Student: The target is a PTS EIIA type-2 domain-containing protein from an unclassified Rhizobium.

Target sequence: MLLSDCLPLENVVVNLSASSKRELIGKLTDVAARKTGADAAAILKAITTREELGSTGVGNGVAMPHAAVAGLDASFCMFVRLPKPVEFEAVDDVPVDLVVLVLTPAISQGQNLNVLSCAARRLRDCNVLSAVRTARSAEEVFLVLTNEQVS

Starting nanobody, numbered sequentially: DVQLVESGGGLVQAGGSLRLSCAASGFTLDDYDMYWGRQAPGKGREWVSGINVLFRTTAYASSVKGRFTISRDNAKNTLYLQMNNLKPEDTALYYCVKAEEIIFFARNLDNAFVYWGQGTQVTVSS

Folding the sequences together gives this model.
């Protein structure tokens, strides 16, 4: 599976800002609800419940919030670049400026792993992180993320 | 069946070093986020170090950063904690911890779905 198989250009967001982890999760929820048609309260509860198990801030300024959501019809992947990093309780204490949100239907919970693995493979490459952070547009971010080789 | 067997603890003088080992069976170590936790006498369990499988990121509690190093040997299916410049405050029962979710590093182990080993005692004399 390639990241291009699950991340469409319209789900690359470069104009979202937040001043706190709570605000960030709320805004991610609102955008995801608009794009999926799923209930915002259900999305928020699912993300928050998963985050309480441990922060999805995985290091190097990257967070990968994810959850299975009741009432979601299809898997949803969204990439977000923040103009200002947000404290996210990440494992390396680095504030987060790059977010991959993955939501799956409750009956397809195992699909989270495939999408998260694809995103992680791209985002652990420091050259990819630098290119995404300096990109001038959502389209440029999308092209950087989806220019990948199957390993 | 998942098993985590810690070893390498003991009595050591302050400034000394120990290497803890955690032999894993029933699963492939490199497929899961793994941690070291500890419990000092009269205290709750404390997160010490972790390694994230997807990002290959390591992280440390501030009290041990620069002194402890987490690593894994996938051929031996074994997790390690190299502890240098040990202090009396490091005295604790040390646990190897496996995440039930294979994706995420949990920093608050009280709220995580994790599997704990039996622990190995480290005692640091002054």
């Amino acid at each position: 599976m390639l990241l291009s198989d699950c991340l469409p250009l319209e789900n690359v967001v470069v104009n979202l800002s937040a001043s706190s982890k709570r605000e960030l999760i709320g805004k991610l929820t609102d955008v995801a609800a608009r794009k999926t048609g799923a209930d915002a309260a259900a999305i928020l509860k699912a993300i928050t419940t998963r985050e309480e198990l441990g922060s999805t801030g995985v290091g190097n300024g990257v967070a990968m919030p994810h959850a299975a959501v009741a009432g979601l019809d299809a898997s949803f992947c969204m990439f977000v670049r923040l103009p200002k990093p947000v404290e996210f309780e990440a494992v390396d204490d680095v504030p987060v400026d790059l977010v991959v949100l993955v939501l799956t239907p409750a009956i397809s919970q195992g699909q989270n792993l495939n999408v998260l693995s694809c995103a992680a493979r791209r985002l652990r490459d420091c050259n990819v992180l630098s290119a995404v952070r300096t990109a001038r547009s959502a389209e440029e971010v999308f092209l950087v993320l989806t220019n990948e080789q199957v390993s | 069946d998942v098993q985590l067997v810690e070893s390498g603890g003991g009595l050591v003088q302050a400034g000394g070093s120990l290497r803890l080992s955690c032999a894993a069976s029933g699963f492939t170590l490199d497929d899961y986020d793994m941690y070291w936790g500890r419990q000092a006498p009269g205290k709750g369990r404390e997160w010490v170090s972790g390694i994230n499988v997807l990002f290959r990121t390591t992280a440390y509690a501030s009290s041990v950063k620069g002194r402890f190093t987490i690593s894994r040997d996938n051929a031996k299916n074994t997790l390690y904690l190299q502890m240098n410049n040990l202090k009396p405050e490091d005295t604790a029962l040390y646990y190897c911890v496996k995440a039930e979710e294979i994706i995420f590093f949990a920093r608050n182990l009280d709220n995580a779905f994790v599997y704990w080993g039996q622990g190995t005692q480290v005692t640091v004399s002054s």

Tutor: Every structure here is computed, and each mutation's effect is inferred from predictions rather than measured.

Student: The first round changes the binder's asparagine 52 to aspartate and alanine 112 to serine. What is the binding consequence?

Tutor: Reduced binding is predicted, with no reliable pose. Asn52 in CDR2 has no steady contact, while Ala112 in CDR3 grazes the target's Leu53. The added charge or hydroxyl could be responsible, but their effects can't be separated.

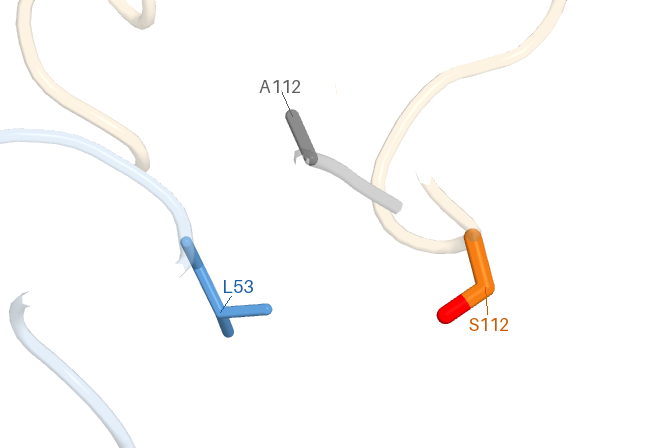
Alanine 112 to serine near target Leu53, overlaid on the earlier pose, with the old side chain gray, the new orange and target residues blue. In every panel, a dashed line is a polar contact in that particular model; the text counts only contacts that most of the models share.

Student: What is the expected effect of threonine 58 to alanine?

Tutor: Essentially none. Neither side chain holds a contact from this CDR2 position, so threonine's hydroxyl seems dispensable.

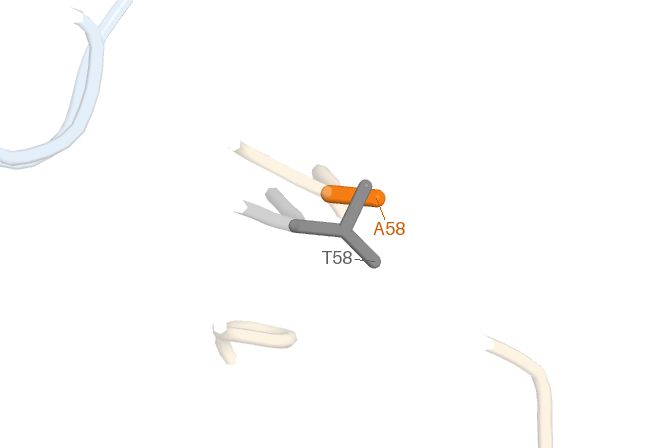
Threonine 58 to alanine, with no target residue close enough to draw.

Student: Does phenylalanine 113 to leucine make the binder less effective?

Tutor: No, it is predicted to be about equally effective. This CDR3 position makes no lasting contact with either hydrophobic side chain.

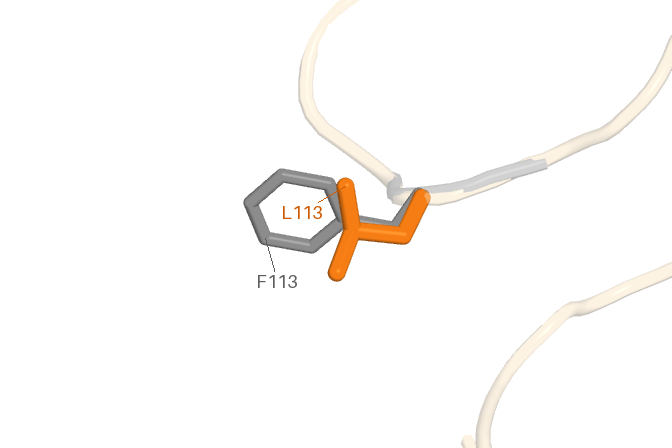
Phenylalanine 113 to leucine, with the old binder overlaid on the new pose and no target residue nearby.

Student: Is complex formation favoured or disfavoured by isoleucine 103 to proline?

Tutor: Neither, in the prediction. Ile103 in CDR3 rests against the target's Leu113, whereas proline only brushes its Arg50 and His66. The binder's Phe104 also loses contact with target Thr56 and His66, at surprisingly little apparent cost.

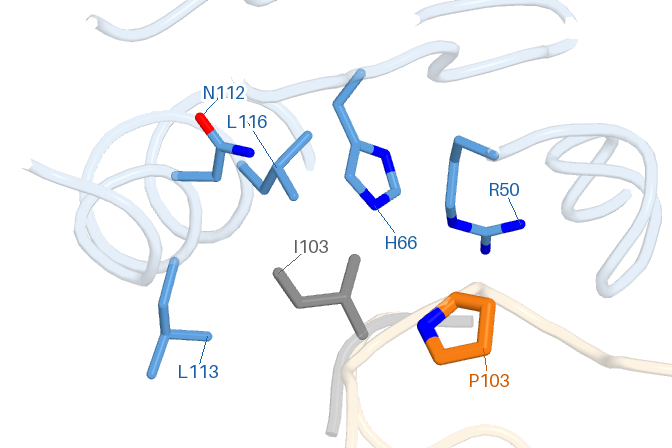
Isoleucine 103 to proline among target Arg50, His66, Asn112, Leu113 and Leu116.

Student: Would asparagine 111 to threonine be worth keeping?

Tutor: Not especially; predicted binding barely changes. CDR3 loses a glancing contact with target Leu53. The binder's Arg107 gains a hydrogen bond to the backbone of target Val91, while its Leu54 leaves target Ala120, perhaps an even trade.

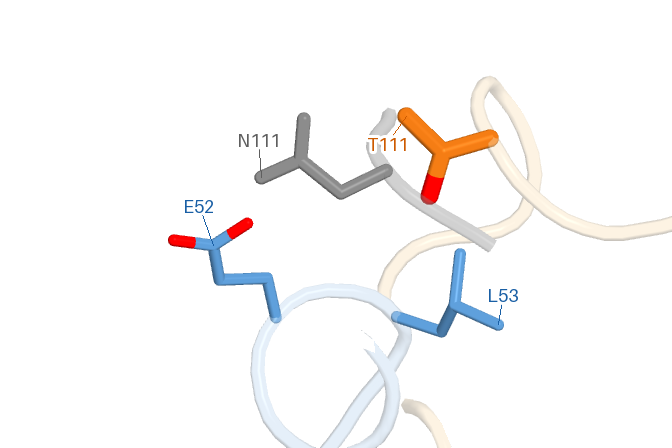
Asparagine 111 to threonine beside target Glu52 and Leu53.

Student: Does isoleucine 103 to valine improve binding?

Tutor: No, the prediction is roughly neutral. The shorter side chain gives up target Leu113, as proline does, suggesting that this contact matters little. The starting nanobody remains the best design so far.

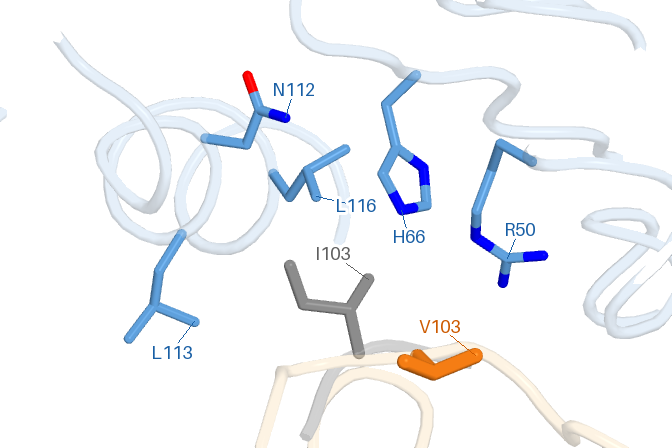
Isoleucine 103 to valine near target Arg50, His66, Asn112, Leu113 and Leu116.

Student: How would you summarise phenylalanine 113 to arginine?

Tutor: Enhanced binding is predicted, making this the best design so far. Neither residue steadily touches the target. Elsewhere, the binder's Phe105 gains a backbone hydrogen bond to target Arg50, and its Leu54 loses target Ala120. Trading an aromatic ring for a charge may shift CDR3, but the contacts don't establish the cause.

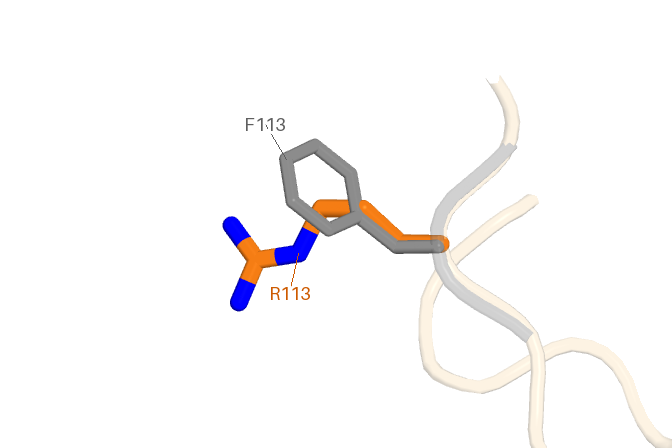
Phenylalanine 113 to arginine, with the old binder overlaid on the new pose and no target residue within reach.

Student: With Arg113 carried forward, what should I expect from phenylalanine 104 to leucine?

Tutor: Little change in predicted binding, so it isn't kept. Phe104 in CDR3 lies against the target's Thr56, Val58, Met64, His66 and Leu116, and its backbone hydrogen-bonds to Arg50. Leucine retains only Thr56, Val58 and His66. A smaller hydrophobic side chain apparently suffices on this patch.

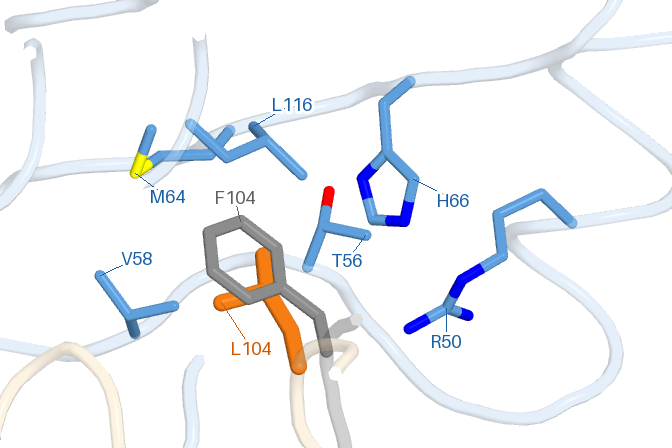
Phenylalanine 104 to leucine amid target Arg50, Thr56, Val58, Met64, His66 and Leu116.

Student: Do leucine 54 to asparagine and isoleucine 103 to phenylalanine together make the binder less effective?

Tutor: Yes, the prediction is worse, and the pose becomes uncertain. Leu54 in CDR2 sits against Leu116 and Ser117 on a target helix, with a backbone hydrogen bond to Arg124. Polar asparagine may suit that spot poorly. However, Ile103, which has no steady contact here, becomes bulkier too, so either mutation could be responsible.

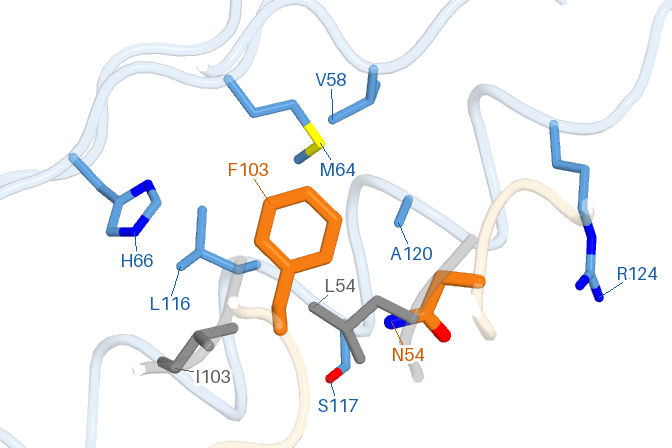
Leucine 54 to asparagine and isoleucine 103 to phenylalanine, with target Val58, Met64, His66, Leu116, Ser117, Ala120 and Arg124.

Student: Do glutamate 101 to leucine and phenylalanine 105 to glutamine favour the complex?

Tutor: The pair is predicted to disfavour it, leaving no dependable pose. In CDR3, Glu101 has no steady contact, and Phe105 bonds to target Arg50 through its backbone. Glutamine could do that too, so the lost ring or lost charge may instead matter to the loop's shape.

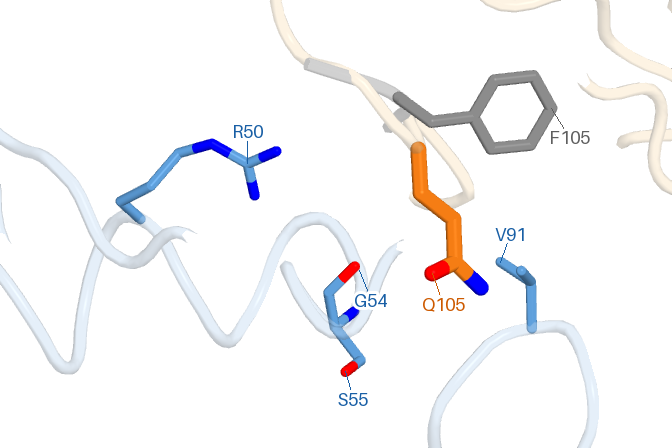
Phenylalanine 105 to glutamine, overlaid on the earlier pose, near target Arg50, Gly54, Ser55 and Val91.

Student: Is phenylalanine 104 to serine worth adopting?

Tutor: No, predicted binding declines, and no convincing pose emerges. Small, polar serine probably can't cover the target patch around Val58, Met64 and His66. Since leucine is tolerated, the need seems to be for hydrophobic bulk, aromatic or not.

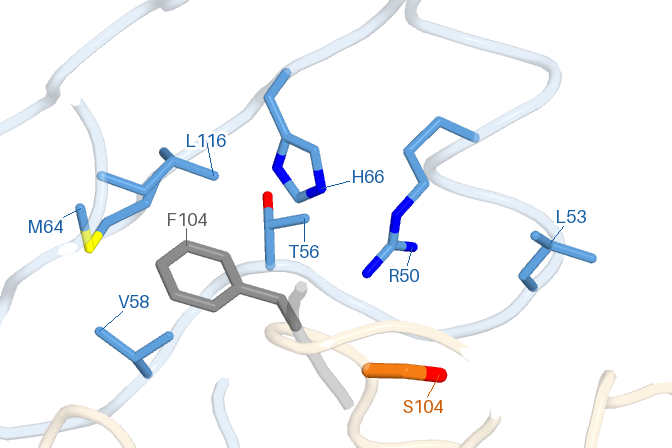
Phenylalanine 104 to serine among target Arg50, Leu53, Thr56, Val58, Met64, His66 and Leu116.

Student: Does isoleucine 103 to phenylalanine alone improve binding?

Tutor: No, it makes predicted binding worse. Unlike isoleucine, phenylalanine leans on target Leu53 and forms a backbone hydrogen bond to Arg50, but the binder's Phe105 loses its own bond to that arginine. The ring may displace the loop unhelpfully. This also means the earlier pair's decline can't be pinned on Asn54.

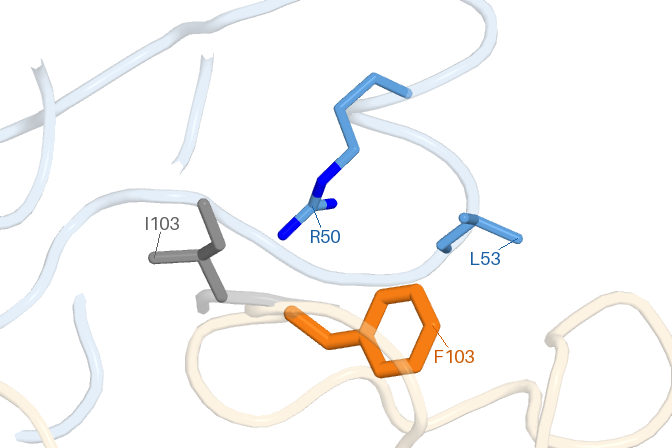
Isoleucine 103 to phenylalanine beside target Arg50 and Leu53, with the old binder overlaid on the new pose.

Student: And the consequence of isoleucine 103 to leucine?

Tutor: Greatly enhanced binding is predicted, and this becomes the best design so far. Leucine itself only skims target Arg50 and Leu53, but the binder's neighbouring Ile102 gains a backbone hydrogen bond to target His66 and contact with Leu116. Phe105 loses its Arg50 bond here too, so that loss alone can't explain the previous round. Leucine branches farther from the backbone than isoleucine or valine, is more flexible than proline and is smaller than phenylalanine, which may let CDR3 settle better.

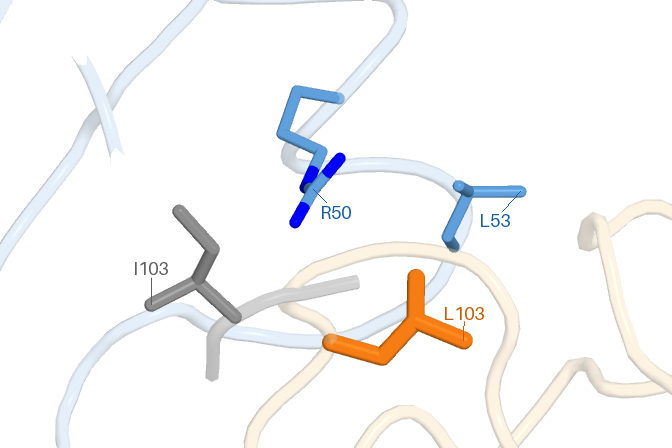
Isoleucine 103 to leucine beside target Arg50 and Leu53, with the old binder overlaid on the new pose.

Student: Keeping Leu103, what is expected from leucine 54 to arginine with alanine 106 to glutamine?

Tutor: They are expected to diminish binding sharply. Arg54 keeps the backbone bond to target Arg124 and adds a hydrogen bond to Ser117, but loses Leu116. Gln106 in CDR3 touches target Leu53, as alanine does. The binder's Ile102 loses its bond to target His66, and Asn108 comes off Leu53, though Phe55 and Phe104 gain contact with target Val62 and Leu116, respectively. Positive charge near Arg124 or crowding at Leu53 might be the cause; neither mutation is isolated.

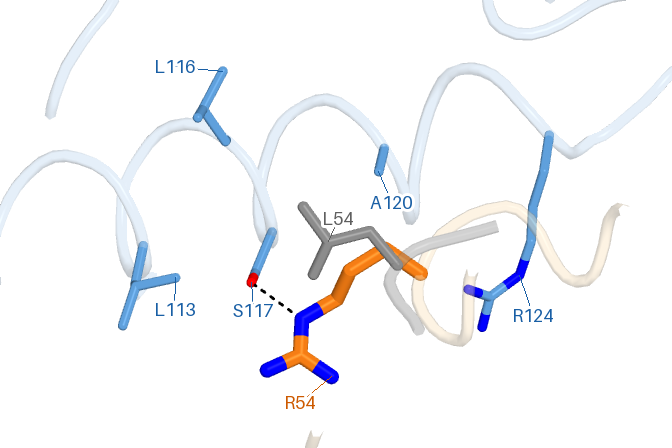
Leucine 54 to arginine near target Leu113, Leu116, Ser117, Ala120 and Arg124.

Student: Do threonine 57 to asparagine and phenylalanine 104 to leucine leave the binder less effective?

Tutor: No, it is predicted to be more effective, and both are kept. Asn57 in CDR2 hydrogen-bonds to the backbone of target Val58, a bond Thr57 makes in the starting design but no longer holds. Leu104 keeps target Thr56, Val58 and His66 while giving up Met64. The binder's Phe55, Arg56 and Ala59 gain contact with target Val62, Arg124 and Val91, respectively. Leu104 alone is neutral in an earlier background, which hints at Asn57's amide without proving it responsible.

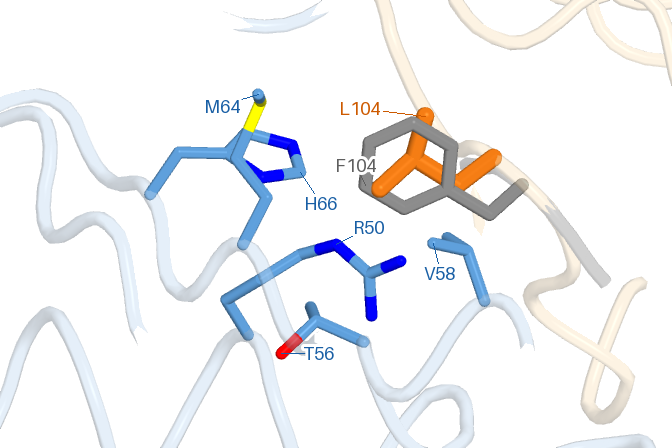
Phenylalanine 104 to leucine among target Arg50, Thr56, Val58, Met64 and His66.

Student: Which design is best overall?

Tutor: That one, carrying Asn57, Leu103, Leu104 and Arg113. It has a confidently modelled interface and is predicted to bind far better than the start.

Final sequence: DVQLVESGGGLVQAGGSLRLSCAASGFTLDDYDMYWGRQAPGKGREWVSGINVLFRNTAYASSVKGRFTISRDNAKNTLYLQMNNLKPEDTALYYCVKAEEILLFARNLDNARVYWGQGTQVTVSS

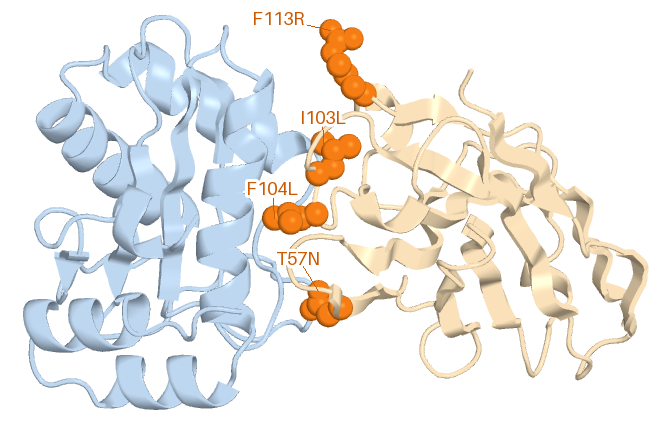
The final complex, with the target pale blue, the binder pale orange and side chains differing from the start as orange spheres.

Student: What does this target want from a binder?

Tutor: The predictions favour hydrophobic side chains supported by backbone hydrogen bonds. In CDR2, Leu54 meets the target's Leu116 and Ser117, and Phe55, never varied, covers its Val58, Val62, Met64, Ala120, Leu123 and Arg124. Polar Asn57 bonds to the target's Val58 backbone.

In CDR3, they favour leucine at 103 and leucine or phenylalanine at 104. The backbones of Ile102 and Leu103 bond to target His66 and Arg50, and Phe105 rests on target Val91. Arg107 and Asn108 bond backbone to backbone with target Leu53. Arginine is favoured at binder position 113 despite making no steady contact.

They argue against serine at 104 and phenylalanine at 103. Polar or charged replacements at 54 and 105 also look risky, though that evidence comes only from paired mutations.